Redesigning a minibinder against a PRC-barrel protein

The target is a PRC-barrel domain containing protein from Solirubrobacterales.

Target sequence: MSTPPAAASPIVAESIIDWKGQDVVDAADEKLGKLAEVLYDVETDVPAFIAVKSGVIGKHLTLVPLAGASVAPGHVRVAWSKADVKDAPSYDTDAELTLEDEAEAFRFYGLAHTPAGQGARRLARR

Starting binder sequence: MSEEEAERLLAMARRRLEHIEDLEAARIFYEHARQQLREAEKSGDPIYIRAYRLIYEADRELYERRLREAQ

Predicted complex (target, then binder):
């Protein structure tokens, strides 16, 4: 029944950028979309979220946490299911991620959120 | 917090816990769950508190198991 995840490796912070444009799959290997952006925690400089683009004409990026994620040739696997991500916060491809979008994403996934100093966003692109 | 939101978070946590094998990932989720339980206790909302108590206990158990396995 089970297929061991023998080829997958835990995410190494410095390597996730090399997966931009590649598939993002859920824990059951269902495709969520393509890796569009990596969002880093400004306090630790560690990748914390990714923005996933679904569909060829899609204009929305869906935020998915990297906690528990792994990488393998051709894809990033996240710890969340496609069903979970379906209702997750998204934002327009052309827009900047707002503090409200960030806060909503942390709340949606049940993750503790501490904004950066003076209420600034905790997450940044690289 | 509504009962529906609590059920969603619990279901999501259960699915996530089935796939966490890495000790560092388990630690991260345990720390998040602990902090969320503290916030729930401050709120006084019994639905919020119960949801995060259950999540916290599950994440704590997984983290402790992964620690034992790493030793």
């Amino acid at each position: 029944m089970s297929t061991p995840p023998a080829a997958a490796s835990p995410i190494v912070a410095e390597s996730i950028i090399d997966w931009k444009g590649q598939d993002v799959v859920d824990a059951a290997d269902e495709k969520l979309g393509k890796l569009a952006e990596v969002l880093y925690d400004v306090e630790t400089d560690v990748p914390a979220f990714i923005a996933v683009k679904s569909g060829v004409i899609g204009k929305h990026l869906t935020l998915v946490p990297l906690a528990g994620a792994s990488v393998a040739p051709g894809h990033v696997r996240v710890a969340w299911s496609k069903a979970d991500v379906k209702d997750a916060p998204s934002y327009d491809t052309d827009a900047e991620l707002t503090l409200e979008d960030e806060a909503e994403a942390f709340r949606f996934y049940g993750l503790a959120h501490t904004p950066a100093g003076q209420g600034a966003r905790r997450l940044a692109r690289r | 917090m509504s009962e529906e939101e609590a059920e969603r978070l619990l279901a999501m946590a259960r699915r996530r816990l089935e796939h966490i094998e890495d000790l560092e990932a388990a630690r991260i989720f345990y720390e998040h769950a602990r902090q969320q339980l503290r916030e729930a206790e401050k709120s006084g909302d019994p639905i919020y508190i119960r949801a995060y108590r259950l999540i916290y206990e599950a994440d704590r158990e997984l983290y402790e198991r992964r620690l034992r396995e790493a030793q």

All structures and binding effects here are computed, not measured.

Problem: Is the L9N, A25T mutant worth synthesizing if my goal is tighter binding?

Solution: No, it is predicted to bind far worse than the start. The binder's L9, on helix 1, grazes target R107, F108 and G110, while its A25, on helix 2, grazes target G68. The mutant has no dependable docked position. Polar groups may suit these edges poorly, but neither change can be blamed alone.

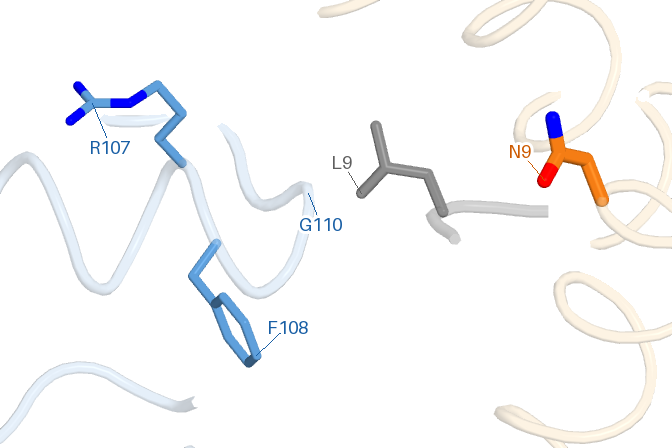
L9N beside target R107, F108 and G110, with the old side chain gray, the new one orange and target residues blue. Dashes in these pictures mark polar contacts in a single prediction; the discussion ignores those that don't recur across predictions.

Problem: Does F29D leave predicted binding intact?

Solution: No, it is expected to impair binding. On binder helix 2, F29 rests against target A67, W80 and L111, and with aspartate there the complex becomes uncertain. A short, charged side chain is probably a poor substitute for an aromatic ring on this greasy patch.

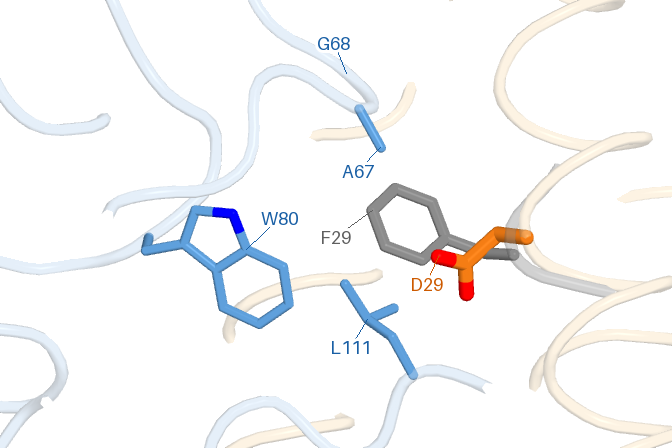
F29D with target A67, G68, W80 and L111.

Problem: Hypothetically, would R16K with E21L make this binder worse or better?

Solution: Worse, by prediction, so the start remains the running best. R16 on binder helix 1 lies against target W80, whereas E21, in a binder loop, has no lasting contact. The mutant cannot be placed reliably. Lysine keeps the charge but lacks arginine's flat tip, which may matter beside tryptophan, although E21L could also contribute.

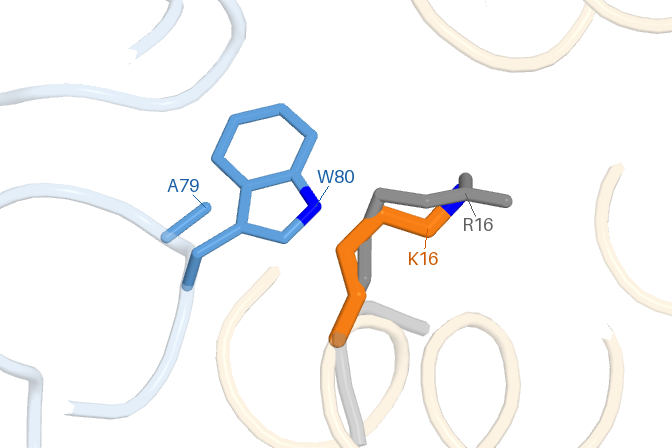
R16K beside target A79 and W80.

Problem: Is E21Y worth making in pursuit of tighter binding?

Solution: Yes, likely worth it: predicted binding improves, and this becomes the running best. Unlike glutamate, the loop tyrosine brushes target R77. Elsewhere, binder I28 and F29 gain contacts with target A67 and G68, respectively, and binder Y52 hydrogen bonds to the backbone of target G110, while binder H32 loses its bond to target A112. The benefit may come from this resettling more than from the tyrosine's light touch.

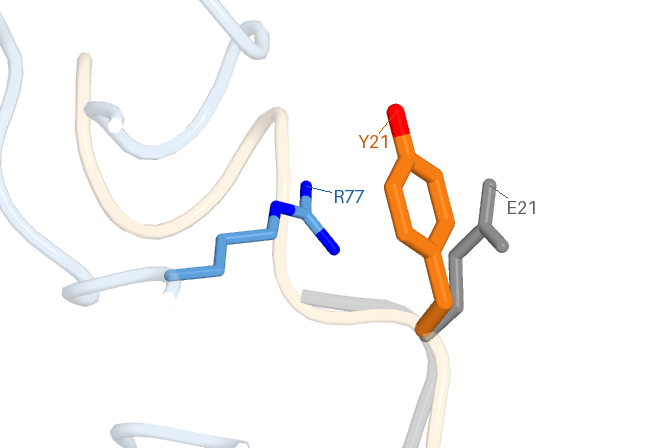
E21Y beside target R77.

Problem: Does modelled binding survive R16E?

Solution: No, predicted binding falls far below that of the running best. The binder's arginine leans on target W80, and with glutamate no clear binding arrangement emerges. An aromatic face attracts positive groups, so reversing the charge plausibly removes a favorable interaction.

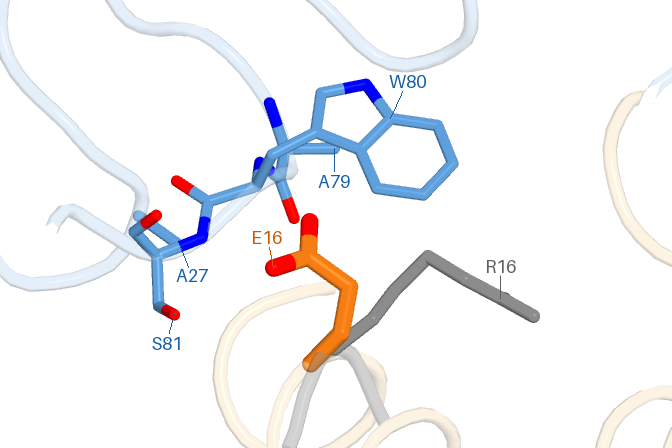
R16E with target A27, A79, W80 and S81.

Problem: Would L9I make the binder worse or better?

Solution: Worse, according to the prediction. The binder's leucine skims target R107 through G110, while isoleucine sits more firmly against G110. Branching near the backbone makes isoleucine less comfortable in a helix, which could play a part, but the contacts do not explain the loss.

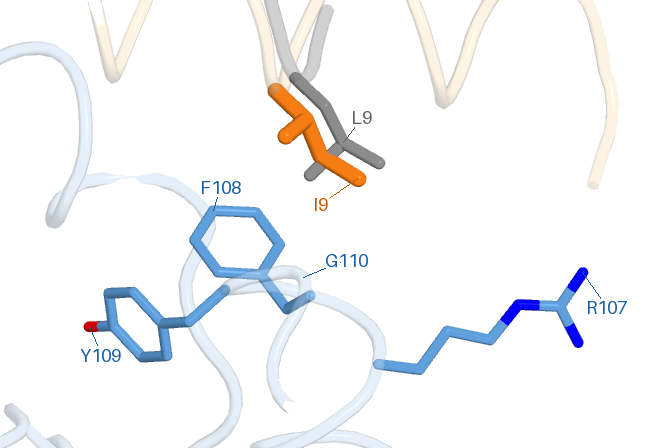
L9I beside target R107, F108, Y109 and G110.

Problem: Is the I28G, Q36D mutant worth synthesizing?

Solution: No, it is expected to bind much worse. On binder helix 2, I28 touches target A67, and Q36 lies against target L111 and A112 while hydrogen bonding to the backbone of G110 and A112. The mutant's placement is unresolved. Glycine removes a side chain and can loosen a helix, while aspartate cannot donate hydrogen bonds as glutamine does. Either could be responsible.

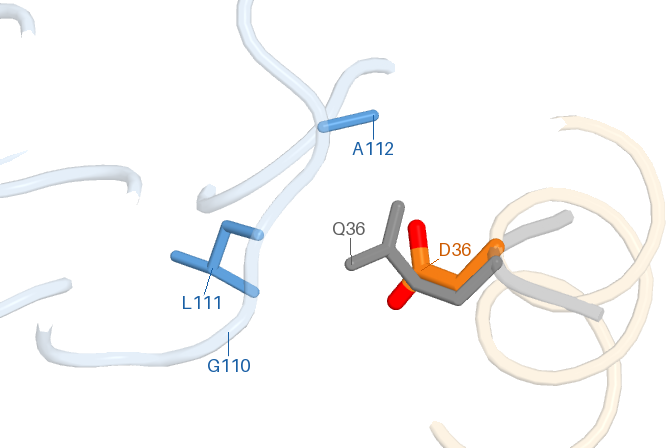
Q36D with target G110, L111 and A112.

Problem: Does R16L leave predicted binding intact?

Solution: No, computed binding is severely impaired. Leucine could in principle replace the binder arginine's contact with target W80, yet no trustworthy complex results. Hydrophobic surface alone seems insufficient here.

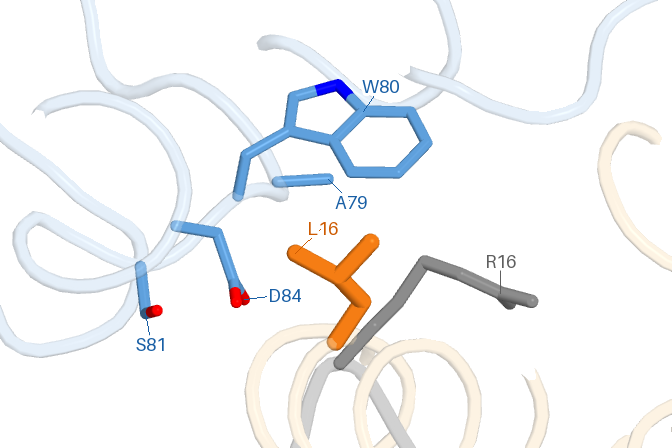
R16L with target A79, W80, S81 and D84.

Problem: Hypothetically, would R16Q be worse or better?

Solution: Far worse, the prediction says. Glutamine is polar, but shorter than arginine and neutral, and the binder no longer has a well-defined seat on the target. Polarity alone apparently cannot replace what arginine offers target W80.

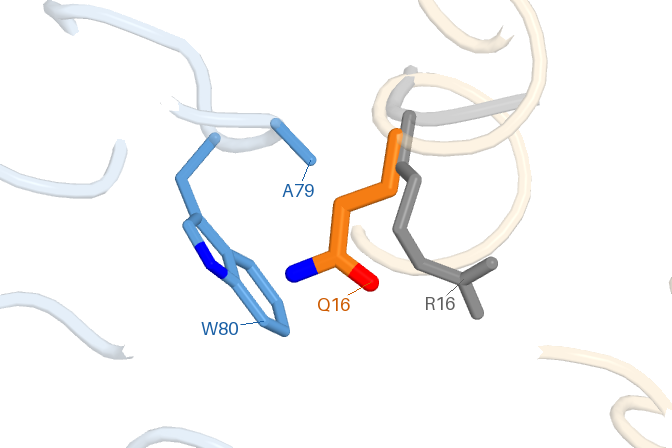
R16Q beside target A79 and W80.

Problem: Is Q36R worth synthesizing if I want a tighter binder?

Solution: Yes, it is predicted to bind better, and it joins E21Y in the running best. Arginine keeps glutamine's packing against target L111 and A112 but gives up its backbone hydrogen bonds. Meanwhile binder H32 regains packing and a backbone bond with target A112, and binder I28 leaves target A67. The longer side chain may let helix 2 settle more favorably along this target loop.

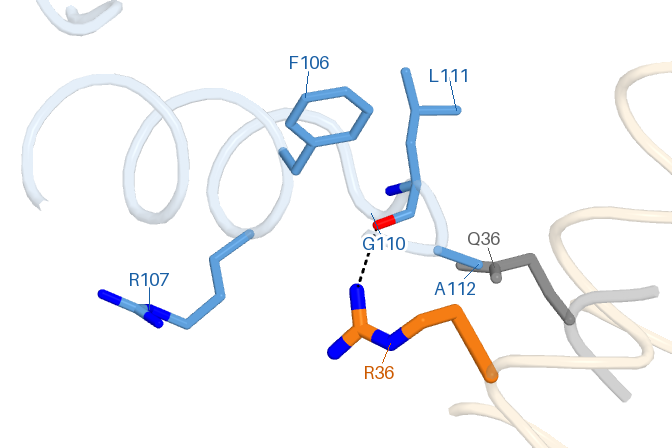
Q36R with target F106, R107, G110, L111 and A112.

Problem: Does R15K preserve modelled binding?

Solution: No, predicted binding drops sharply. R15 on binder helix 1 forms a salt bridge with target D84, and the lysine mutant cannot be docked with any certainty. Since the charge is unchanged, arginine's reach and its ability to meet a carboxylate with paired hydrogen bonds probably matter.

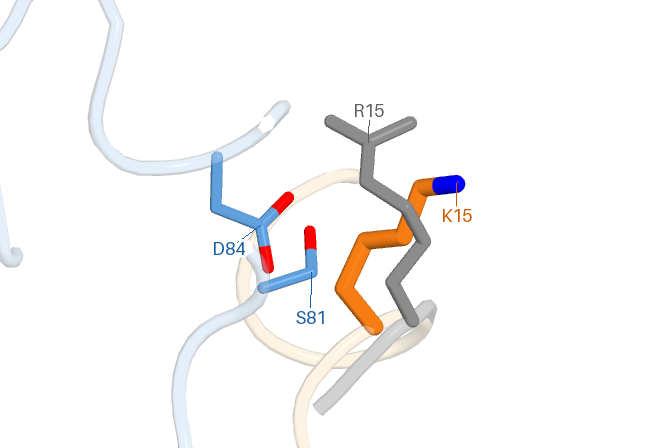
R15K beside target S81 and D84.

Problem: Would R8Q make this binder worse or better?

Solution: Much worse, as computed. R8 on binder helix 1 both lies against target F108 and hydrogen bonds to its backbone. Glutamine leaves the binding geometry in doubt, perhaps because it cannot do both jobs at once.

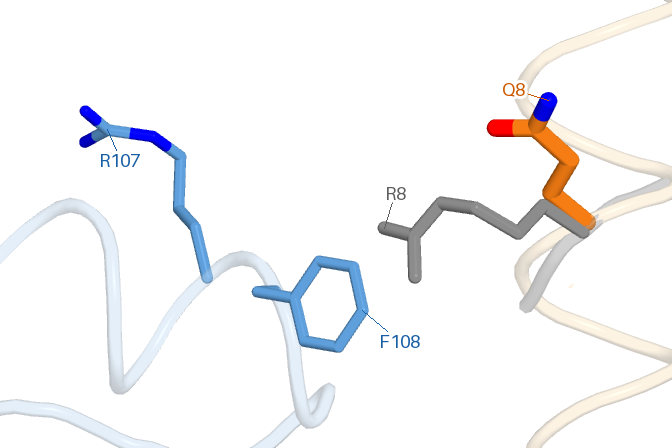
R8Q beside target R107 and F108.

Problem: Is the Q35E, Y52F mutant worth making?

Solution: Yes, predicted binding is far better, and both changes enter the running best. On binder helix 2, E35 keeps glutamine's contact with target A112. On helix 3, F52 settles against target G110, which tyrosine only grazes in the previous design. Binder H32 gains packing with target P4 and a backbone bond to P5, and binder R36 bonds to the backbone of target R107. Losing the hydroxyl may allow a closer fit, but neither change is tested alone.

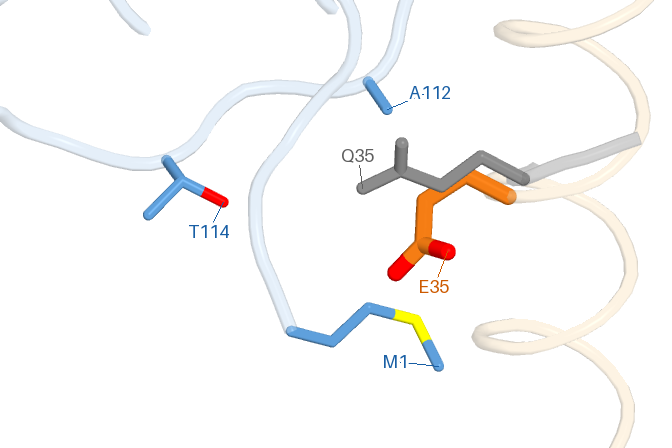
Q35E with target M1, A112 and T114.

Problem: Does R16P leave predicted binding intact?

Solution: No, the expected loss is large, and no convincing complex is found. Proline removes the binder arginine that meets target W80. It also lacks the backbone hydrogen a helix relies on, so it may distort helix 1.

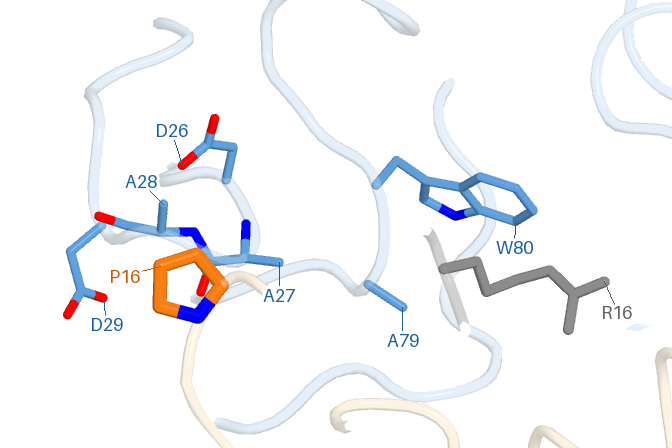
R16P with target D26 through D29, A79 and W80.

Problem: Hypothetically, would H32F with R36M be worse or better?

Solution: Far worse in predicted binding. On binder helix 2, H32 hydrogen bonds to the backbone of target P4, P5 and A112, whereas phenylalanine retains only packing against L111. Binder M36 still covers target G110 through A112 but loses arginine's backbone bonds to R107 and L111. Binder I28, E31 and E35 also lose contacts, though F29 gains some. The missing hydrogen bonds are a likely cause, with each change's share unknown.

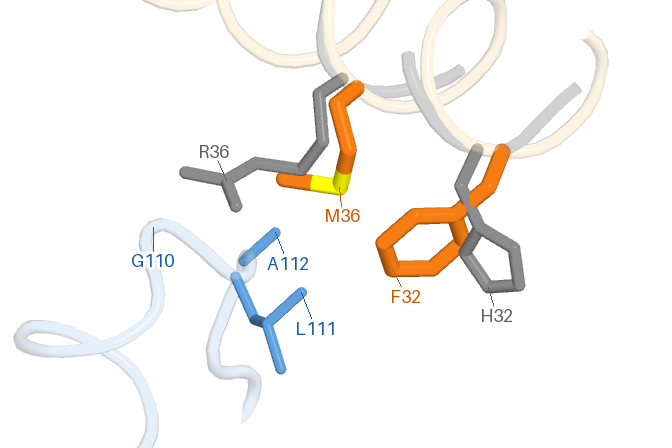
H32F and R36M with target G110, L111 and A112.

Problem: Is R38L worth synthesizing if my goal is tighter binding?

Solution: Probably not; predicted binding looks about the same, so the running best stands. R38 on binder helix 2 has no regular target partner, while leucine meets target M1. Binder E24 also reaches target P10, and binder I28 leaves target A7. These exchanges along the target's possibly flexible N-terminus seem to add little.

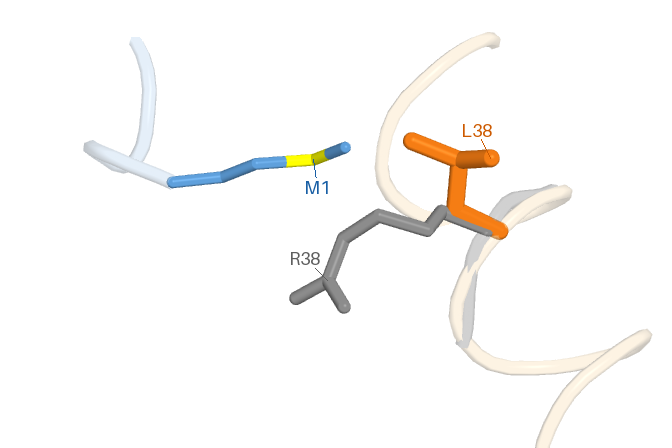
R38L beside target M1.

Problem: Does modelled binding hold up with M12A?

Solution: No, it is predicted to weaken greatly. M12 on binder helix 1 nestles among target W80, D84, F108 and Y109. Alanine is presumably too small to fill this largely aromatic site, and where the mutant sits is unclear.

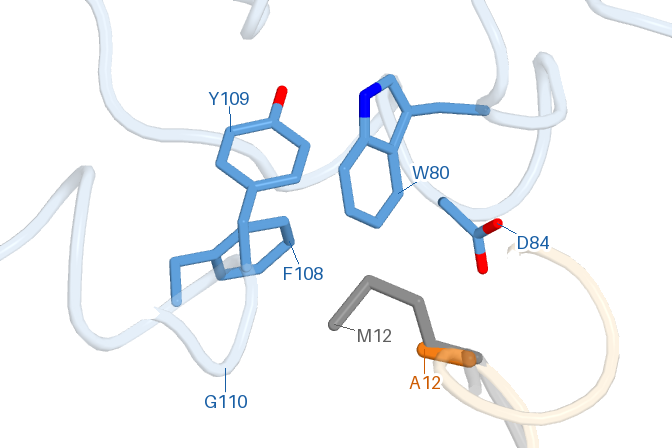
M12A with target W80, D84, F108, Y109 and G110.

Problem: Would H32Y make the binder worse or better?

Solution: Far worse, by prediction. Tyrosine spreads over target T3 through A6 and L111, trading histidine's backbone bonds to P4, P5 and A112 for a bond to A6. Binder Y21 and F29 gain contacts, but I28, E31 and E35 lose theirs. The larger ring probably cannot link the target's N-terminus to A112 as histidine does.

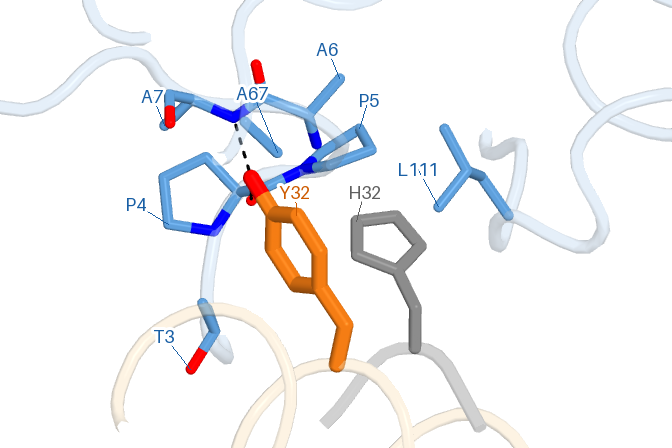
H32Y with target T3 through A7, A67 and L111.

Problem: Is the R8Y mutant worth synthesizing?

Solution: No, it is expected to bind far worse. Binder R8 supplies packing and a backbone hydrogen bond at target F108, and tyrosine yields no reliable bound structure. As with glutamine, the missing feature may be a long, flexible side chain with a positive tip.

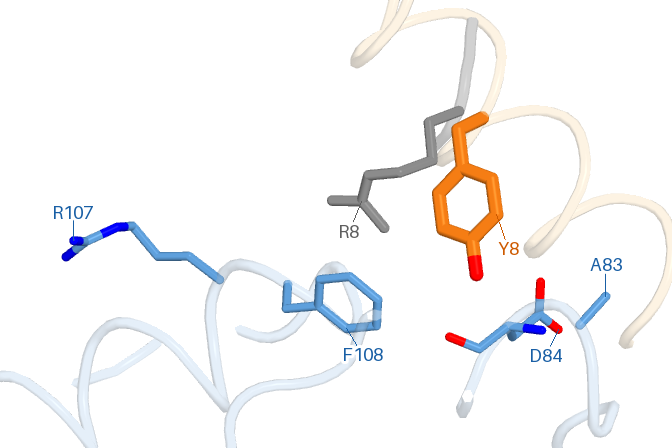
R8Y with target A83, D84, R107 and F108.

The best design overall carries E21Y, Q35E, Q36R and Y52F. It is predicted to bind far better than the start, and its interface is modelled with confidence.

Final sequence: MSEEEAERLLAMARRRLEHIYDLEAARIFYEHARERLREAEKSGDPIYIRAFRLIYEADRELYERRLREAQ

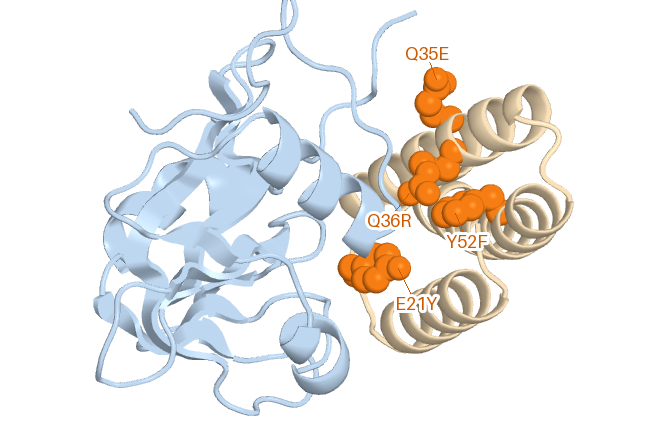
The final complex, with the target pale blue, the binder pale orange and the side chains that differ from the start as orange spheres.

On binder helix 1, the predictions favor arginine at position 8 for target F108, at 15 for target D84 and at 16 for target W80. They also favor methionine at 12, reaching among target W80, F108 and Y109, and leucine over isoleucine at 9.

On binder helix 2, they favor phenylalanine at 29 for the hydrophobic patch of target A67, W80 and L111, with histidine at 32 and arginine at 36 to hydrogen bond to exposed target backbone. Tyrosine is preferred to glutamate at binder position 21, and the binder's E35 and F52 are favored as a pair beside target A112 and G110.

The predictions argue against replacing those helix 1 arginines, even with lysine at 15, shrinking the binder's M12, putting an acid at 29 or placing a larger ring at 32. Glycine at 28 combined with aspartate at 36 is also disfavored. Overall, this target appears to want a binder that covers its aromatic residues while offering well-placed hydrogen bonds to its backbone.